Engineer: The target is a lipoprotein from Cytophagia: MNHQTHHPFLSKPGGQVSYLLFAAFFLTLFACGGEKEATQQAVPDAPVYTLVFLDKTQSVHVDKRYVNDKYRQALTDIIEQNMKNKGDKLEVYFIHENTSKARALSLTVRSERDNLEGANATDREGIETAFQLALQKEKGIYLRQLLAKLNQQNTGSSNLSTDIWASLPVIAKAGESGSEVKVYYFSDMVESVKGADRRDFHTNPPKSDAEAETDAKEDTKKLERYAIGSPQVTIVSPFEPTASSKENNPHVTHYWQTLFQELGGVSVEEL

The starting minibinder is: MRRGLSPDEIFEIYEAFLDELEEILKIVKAISDEMSPEEQSAINKMIHAIWQAFPEAFMELLDEAEAEEEEEQ

Folding the sequences together gives this model.
């Protein structure tokens, strides 16, 4: 673990939030699984398998303050919501011309509660405290690694093609695990691949929702060979709320919403 | 000279803070046979309160430090 310790910790502490805000926020982060354990300990939900696709093409400007802030917050929320129990997994892929071969990070929660069998209430409280502390350490490490990948300069790729279709076999493979699959696209979703059987929405974007639907249904025939199951899909858009429809073409989002619906009845949320 | 901490420095402080809490918990566990259930519960609650009050502050400092670092570039 590399440390940059150029400055001792003598600066301002804490920050700008009151302890009441800290307590409320952190209760959701640390105690969410433990407070209700007084009932029978249920078998944990199926492991969560999170796929994060970070668009590293020139059209997505993560160096811009608004986008970077939005993306950092979304990655923080993803860790807090999805990385809660041993076996929960998160992988990062870069979107560019070689998306399916661009796995940049693989994380798996290792923290596990000690055996609760025969534990009285005080012992269970101590076991839960130890687990939550270990989990918090893992999540901090994960967040640091995710933010490094978010801010990593795009080197070694052309940035000229955006192959988002290539994410589909990655999603299908994750679905084979039996986990609950959650997919997050940090991208403008502008598919841009040369070829007669591909889409180049940079040069020929859909002009209406009807056109987007027609295109998506046509492309489903080519892509249904990927058994993606029913993942949760979220698009984290790189646009300010004031972006024009020329910058942020809503028909591109409609294309993907239709495509995922056709492939598996999957709804797509856009943030 | 910077007025605030870099993002890496804030992560290091947060990691060190959690390491110290772990060491405290290990010590408590090692002597738990010599403690009443009430004493053990009080320490667990204290650890919960300490970390509930602290880590959001580090996340806010991280957000501020990352914003400052990007503006400087």
């Amino acid at each position: 673990m590399n440390h940059q310790t150029h400055h001792p910790f003598l600066s301002k502490p804490g920050g700008q939030v009151s302890y009441l805000l800290f307590a409320a926020f952190f209760l959701t982060l640390f105690a969410c699984g433990g407070e209700k354990e007084a009932t029978q300990q249920a078998v944990p939900d199926a492991p969560v398998y999170t796929l994060v696709f970070l668009d590293k093409t020139q059209s997505v400007h993560v160096d811009k303050r608004y986008v970077n802030d939005k993306y950092r917050q979304a990655l923080t929320d993803i860790i807090e919501q999805n990385m809660k129990n041993k076996g929960d997994k998160l992988e990062v892929y870069f979107i560019h011309e070689n998306t399916s071969k661009a796995r940049a990070l693989s994380l798996t929660v290792r923290s596990e509660r000690d055996n609760l069998e025969g534990a009285n209430a005080t012992d269970r409280e101590g076991i839960e405290t130890a687990f939550q502390l270990a989990l918090q350490k893992e999540k901090g490490i994960y967040l640091r690694q995710l933010l490094a990948k978010l801010n990593q300069q795009n080197t070694g790729s052309s940035n000229l093609s955006t192959d988002i279709w290539a994410s589909l076999p990655v999603i299908a493979k994750a679905g084979e695990s039996g986990s609950e699959v959650k997919v997050y696209y940090f991208s403008d979703m502008v598919e841009s691949v040369k070829g007669a059987d591909r889409r180049d929405f940079h040069t020929n974007p859909p002009k209406s929702d009807a056109e987007a639907e027609t295109d998506a249904k046509e492309d489903t025939k080519k892509l249904e060979r990927y058994a993606i199951g029913s993942p949760q899909v979220t698009i984290v858009s790189p646009f300010e709320p004031t972006a024009s429809s020329k910058e942020n073409n809503p028909h591109v989002t409609h294309y993907w919403q239709t495509l995922f619906q056709e492939l598996g009845g999957v709804s797509v949320e856009e943030l | 000279m910077r007025r605030g901490l870099s993002p890496d420095e804030i992560f290091e402080i947060y990691e060190a803070f959690l390491d110290e809490l772990e060491e405290i918990l290990k010590i408590v566990k090692a002597i738990s046979d010599e403690m009443s259930p009430e004493e053990q519960s009080a320490i667990n609650k204290m650890i919960h309160a300490i970390w509930q009050a602290f880590p959001e502050a580090f996340m806010e400092l991280l957000d501020e430090a990352e914003a400052e670092e990007e503006e400087e570039q």

Analyst: All structures and binding outcomes here are computed predictions, not measurements.

Engineer: The first step puts methionine in place of Glu22, in the binder's first helix. What happens?

Analyst: The modelled interface deteriorates. Glu22 rests against the target's Leu133 and Lys137 and forms a salt bridge with that lysine. The methionine variant has no reliable pose, plausibly because a neutral side chain cannot keep the charge pair. Glu22 stays.

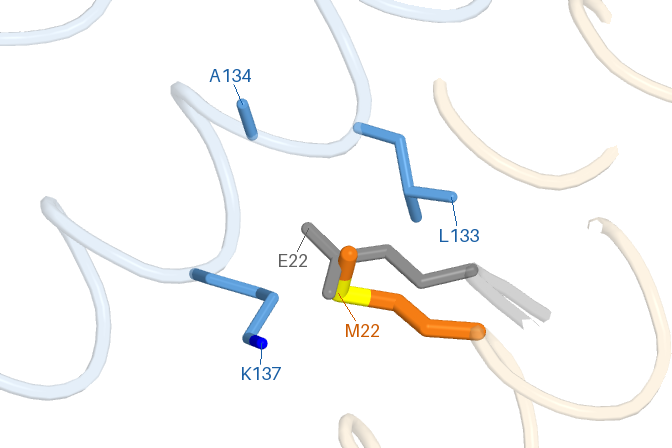
Methionine in place of Glu22, with the old side chain gray, the new one orange, and target Leu133, Ala134 and Lys137 blue. The close-ups each come from a single predicted structure, whose polar contacts are dashed; the description keeps to bonds found in a majority of the models.

Engineer: What about glutamine in place of Tyr14 in the first helix, with histidine in place of Glu66 in the second?

Analyst: That pair is inferior by the score and is dropped. Tyr14 hydrogen-bonds to target Gln136, and Glu66 makes a salt bridge with target Arg72. The variant cannot be placed with confidence, and either edit could be responsible.

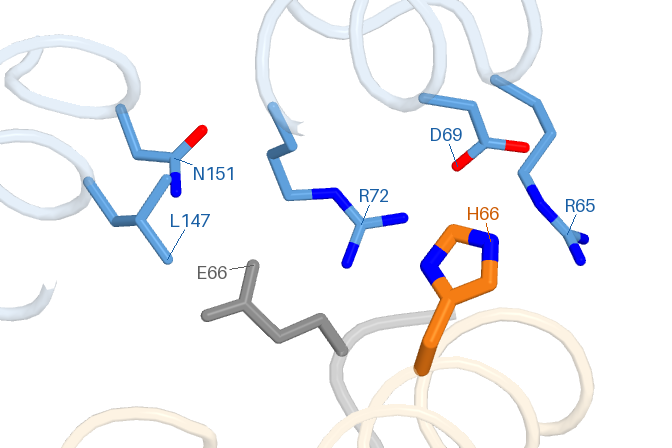
Histidine in place of Glu66, near target Arg65, Asp69 and Arg72.

Engineer: And glutamine in place of Glu56, in the second helix?

Analyst: The modelled interaction is about as strong as before. Neither side chain touches the target consistently. The binder shifts and its Asp8 settles against target Arg144, but with no net benefit, so the starting design stands.

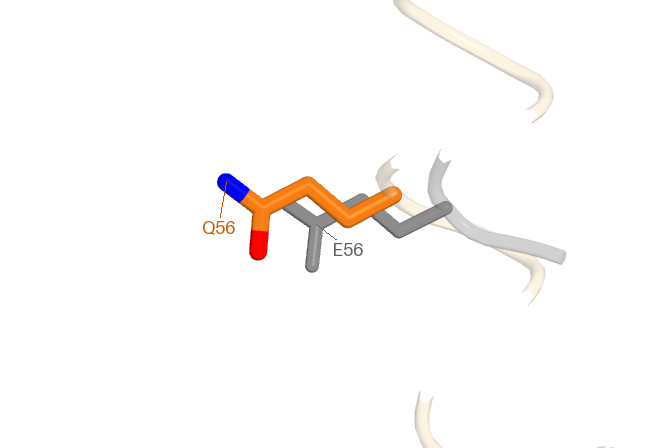
Glutamine in place of Glu56, with no target residue close enough to draw.

Engineer: How does leucine in place of Asp19, in the first helix, fare?

Analyst: The modelled interaction gets weaker. Asp19 forms a salt bridge with target Lys137, and with leucine no dependable pose emerges. Leucine branches like aspartate but has no charge, which suggests the charge matters. Asp19 is retained.

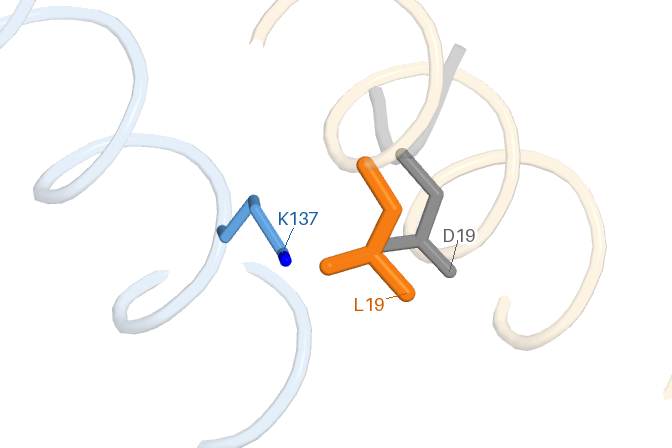
Leucine in place of Asp19, beside target Lys137.

Engineer: What does aspartate in place of Glu12 do, in the same helix?

Analyst: The modelled interface improves. Glu12 only grazes target Arg144, whereas Asp12 forms a salt bridge with it. The pose shifts, and binder Asp8 gains a backbone hydrogen bond to that arginine. The shorter side chain seems to position the same charge more usefully. This becomes the best design so far.

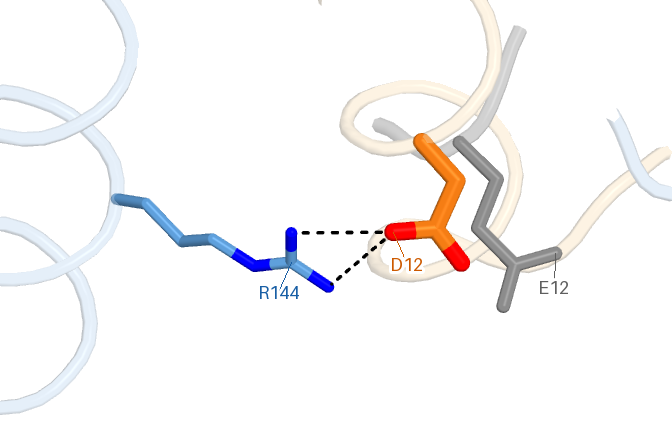
Aspartate in place of Glu12, beside target Arg144.

Engineer: The next step is lysine in place of Glu20, also in the first helix. How does it compare?

Analyst: It is about level by the score, so Glu20 stays. Neither residue has a lasting target contact, which may be why reversing the charge is tolerated. As the binder moves, its Tyr14 and Met59 gain packing against target Gln136 and Leu143, respectively, while its Trp51 leaves target Thr129.

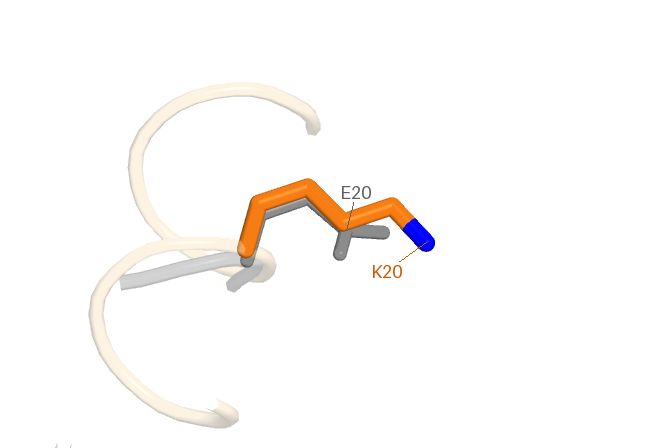
Lysine in place of Glu20, with no target residue near enough to show.

Engineer: What about tryptophan in place of both Asp19 and Leu62, one in each helix?

Analyst: The modelled interface deteriorates sharply, and neither edit is kept. Before the edits, Asp19 pairs with target Lys137 and Leu62 just brushes target Leu147; afterwards there is no trustworthy pose. Both variants lacking Asp19 suffer, consistent with a need for its charge, though extra bulk at either position could contribute here.

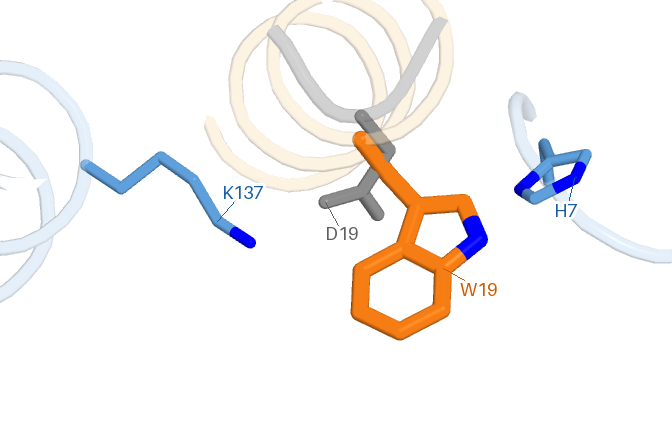
Tryptophan in place of Asp19, with target His7 and Lys137.

Engineer: And aspartate in place of Leu61, in the second helix?

Analyst: The modelled interaction holds roughly steady. Position 61 makes no consistent target contact with either side chain. A shift brings binder Met46 against target Leu27 without any overall gain, and the edit is set aside.

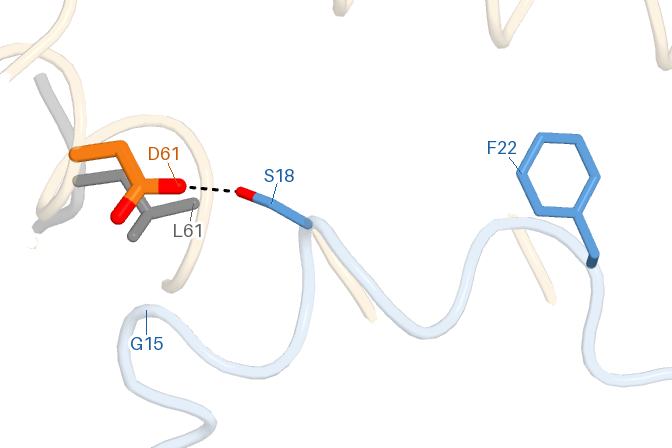
Aspartate in place of Leu61, with target Gly15, Ser18 and Phe22.

Engineer: What comes of arginine in place of Ile13 in the first helix, plus alanine in place of Ile50 in the second?

Analyst: The pair is superior by the score, and both edits carry forward. Position 13 has no stable target contact before or after. Ile50 lies against target Leu29, while the small Ala50 has no steady partner at this step. The binder repositions, and its Glu15 gains a salt bridge with target Arg144. That rearrangement may help, but neither edit can be credited alone.

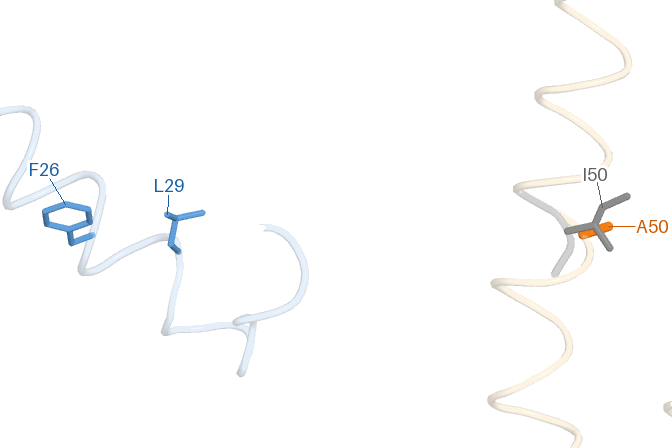
Alanine in place of Ile50, near target Phe26 and Leu29.

Engineer: How about tryptophan in place of Glu22, with serine in place of Asn44 in the second helix?

Analyst: The modelled interaction gets weaker, so both are discarded. Trp22 keeps contact with target Leu133 and adds Ala130, but gives up the salt bridge to Lys137. Ser44 sits against target Glu125, where Asn44 only skims Glu125, Gly126 and Thr129. Binder Glu15 also loses its bridge to target Arg144. As with methionine, a neutral residue at 22 seems a poor substitute for the acid, although the serine may share the blame.

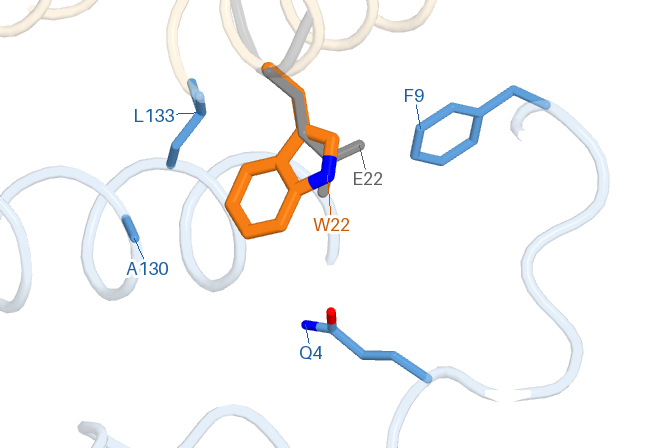
Tryptophan in place of Glu22, near target Ala130 and Leu133.

Engineer: What happens with asparagine in place of His48, in the second helix?

Analyst: The modelled interaction gets stronger, making this the best design so far. His48 leans on target Gln132, while Asn48 hydrogen-bonds to target Thr129. In the shifted pose, binder Asn44 gains a hydrogen bond to target Glu125, and binder Ile47 meets target Leu133. The compact amide may seat this helix better, apparently outweighing the loss of binder Glu15's bridge to target Arg144 and binder Leu18's contact with target Leu133.

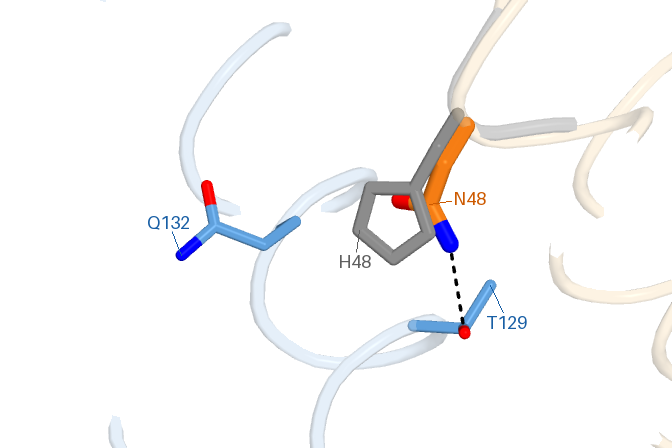
Asparagine in place of His48, with target Thr129 and Gln132.

Engineer: And methionine in place of Phe11 in the first helix, with tyrosine in place of Gln52 in the second?

Analyst: That design is far inferior by the score. Phe11 nestles among target Leu143, Arg144 and Leu147, whereas Met11 reaches only Gly140 and Leu143. Position 52 trades target Lys36 for Ala38, and a salt bridge gained between binder Glu66 and target Arg72 does not compensate. Losing the broad aromatic ring is a plausible cause, but the tyrosine's effect cannot be separated. Neither edit survives.

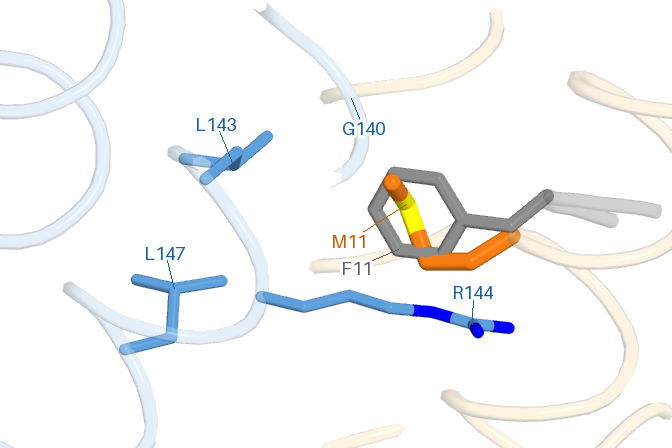
Methionine in place of Phe11, with target Gly140, Leu143, Arg144 and Leu147.

Engineer: What does tryptophan in place of Asp8 do, early in the first helix?

Analyst: The modelled interface deteriorates. Asp8 holds target Arg144 through a salt bridge and a backbone hydrogen bond, while Trp8 merely lies against it. Packing alone appears not to replace those polar links, so Asp8 stays.

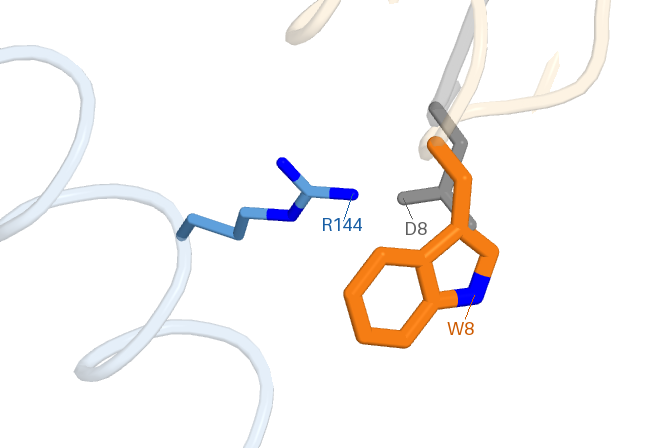
Tryptophan in place of Asp8, beside target Arg144.

Engineer: What about lysine in place of Pro55 and methionine in place of Phe58, both in the second helix?

Analyst: The modelled interface improves, and both are kept. Pro55 has no regular target partner. With the pose shifted, Lys55 forms a salt bridge with target Glu80 and a hydrogen bond to Gln136, despite the target's positive Lys139 nearby. Position 58 hardly touches target Leu143 either way. The lysine's contacts offer an explanation, and removing proline may ease the helix, but no variant isolates either edit.

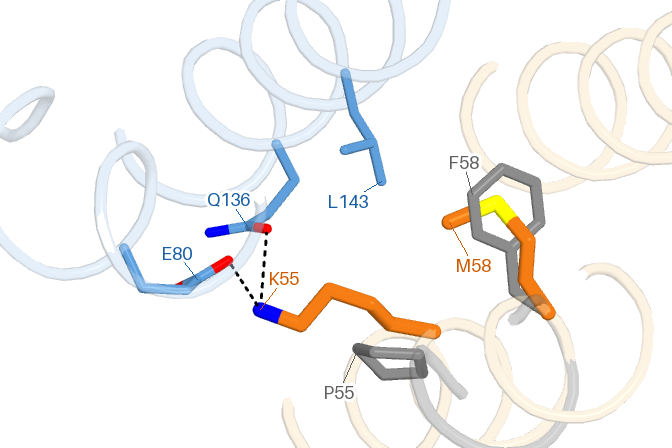
Lysine in place of Pro55 and methionine in place of Phe58, with target Glu80, Gln136 and Leu143.

Engineer: Which design is best overall?

Analyst: That one, carrying Asp12, Arg13, Asn48, Ala50, Lys55 and Met58. It is far superior to the start by the score, and its interface is predicted with confidence. Its sequence is: MRRGLSPDEIFDRYEAFLDELEEILKIVKAISDEMSPEEQSAINKMINAAWQAFKEAMMELLDEAEAEEEEEQ

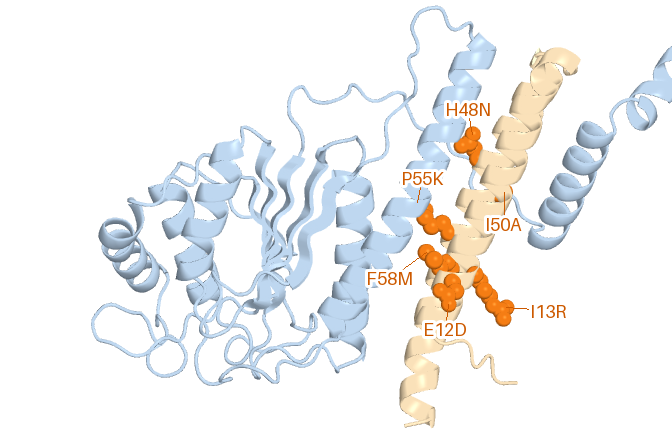
The final complex, with the target pale blue, the binder pale orange, and side chains that differ from the start as orange spheres.

Engineer: So what does this target want from a binder?

Analyst: On the first helix, the predictions favor acids facing the target's positive charges: Asp8 and Asp12 at Arg144, and Asp19 and Glu22 at Lys137. They also favor hydrophobic packing alongside, with Phe11 against target Leu143 and Leu147, and Leu18, Leu21 and Leu25 along the target helix from Thr129 to Lys137.

On the second helix, they favor compact polar side chains, with Ser41 and Asn44 hydrogen-bonding to target Glu125, and Asn48 to target Thr129. Binder Ile47, Trp51 and Met59 supply packing, while Phe17, Ala50 and Phe54 gather around target Phe25. Binder Lys55 pairs with target Glu80, and binder Asp63 and Glu66 with target Arg72.

The predictions argue against hydrophobic replacements for the acids at binder positions 8, 19 and 22 and, less certainly, against giving up the ring at 11. The edits at 20, 56 and 61, which lack steady target contacts, make little difference.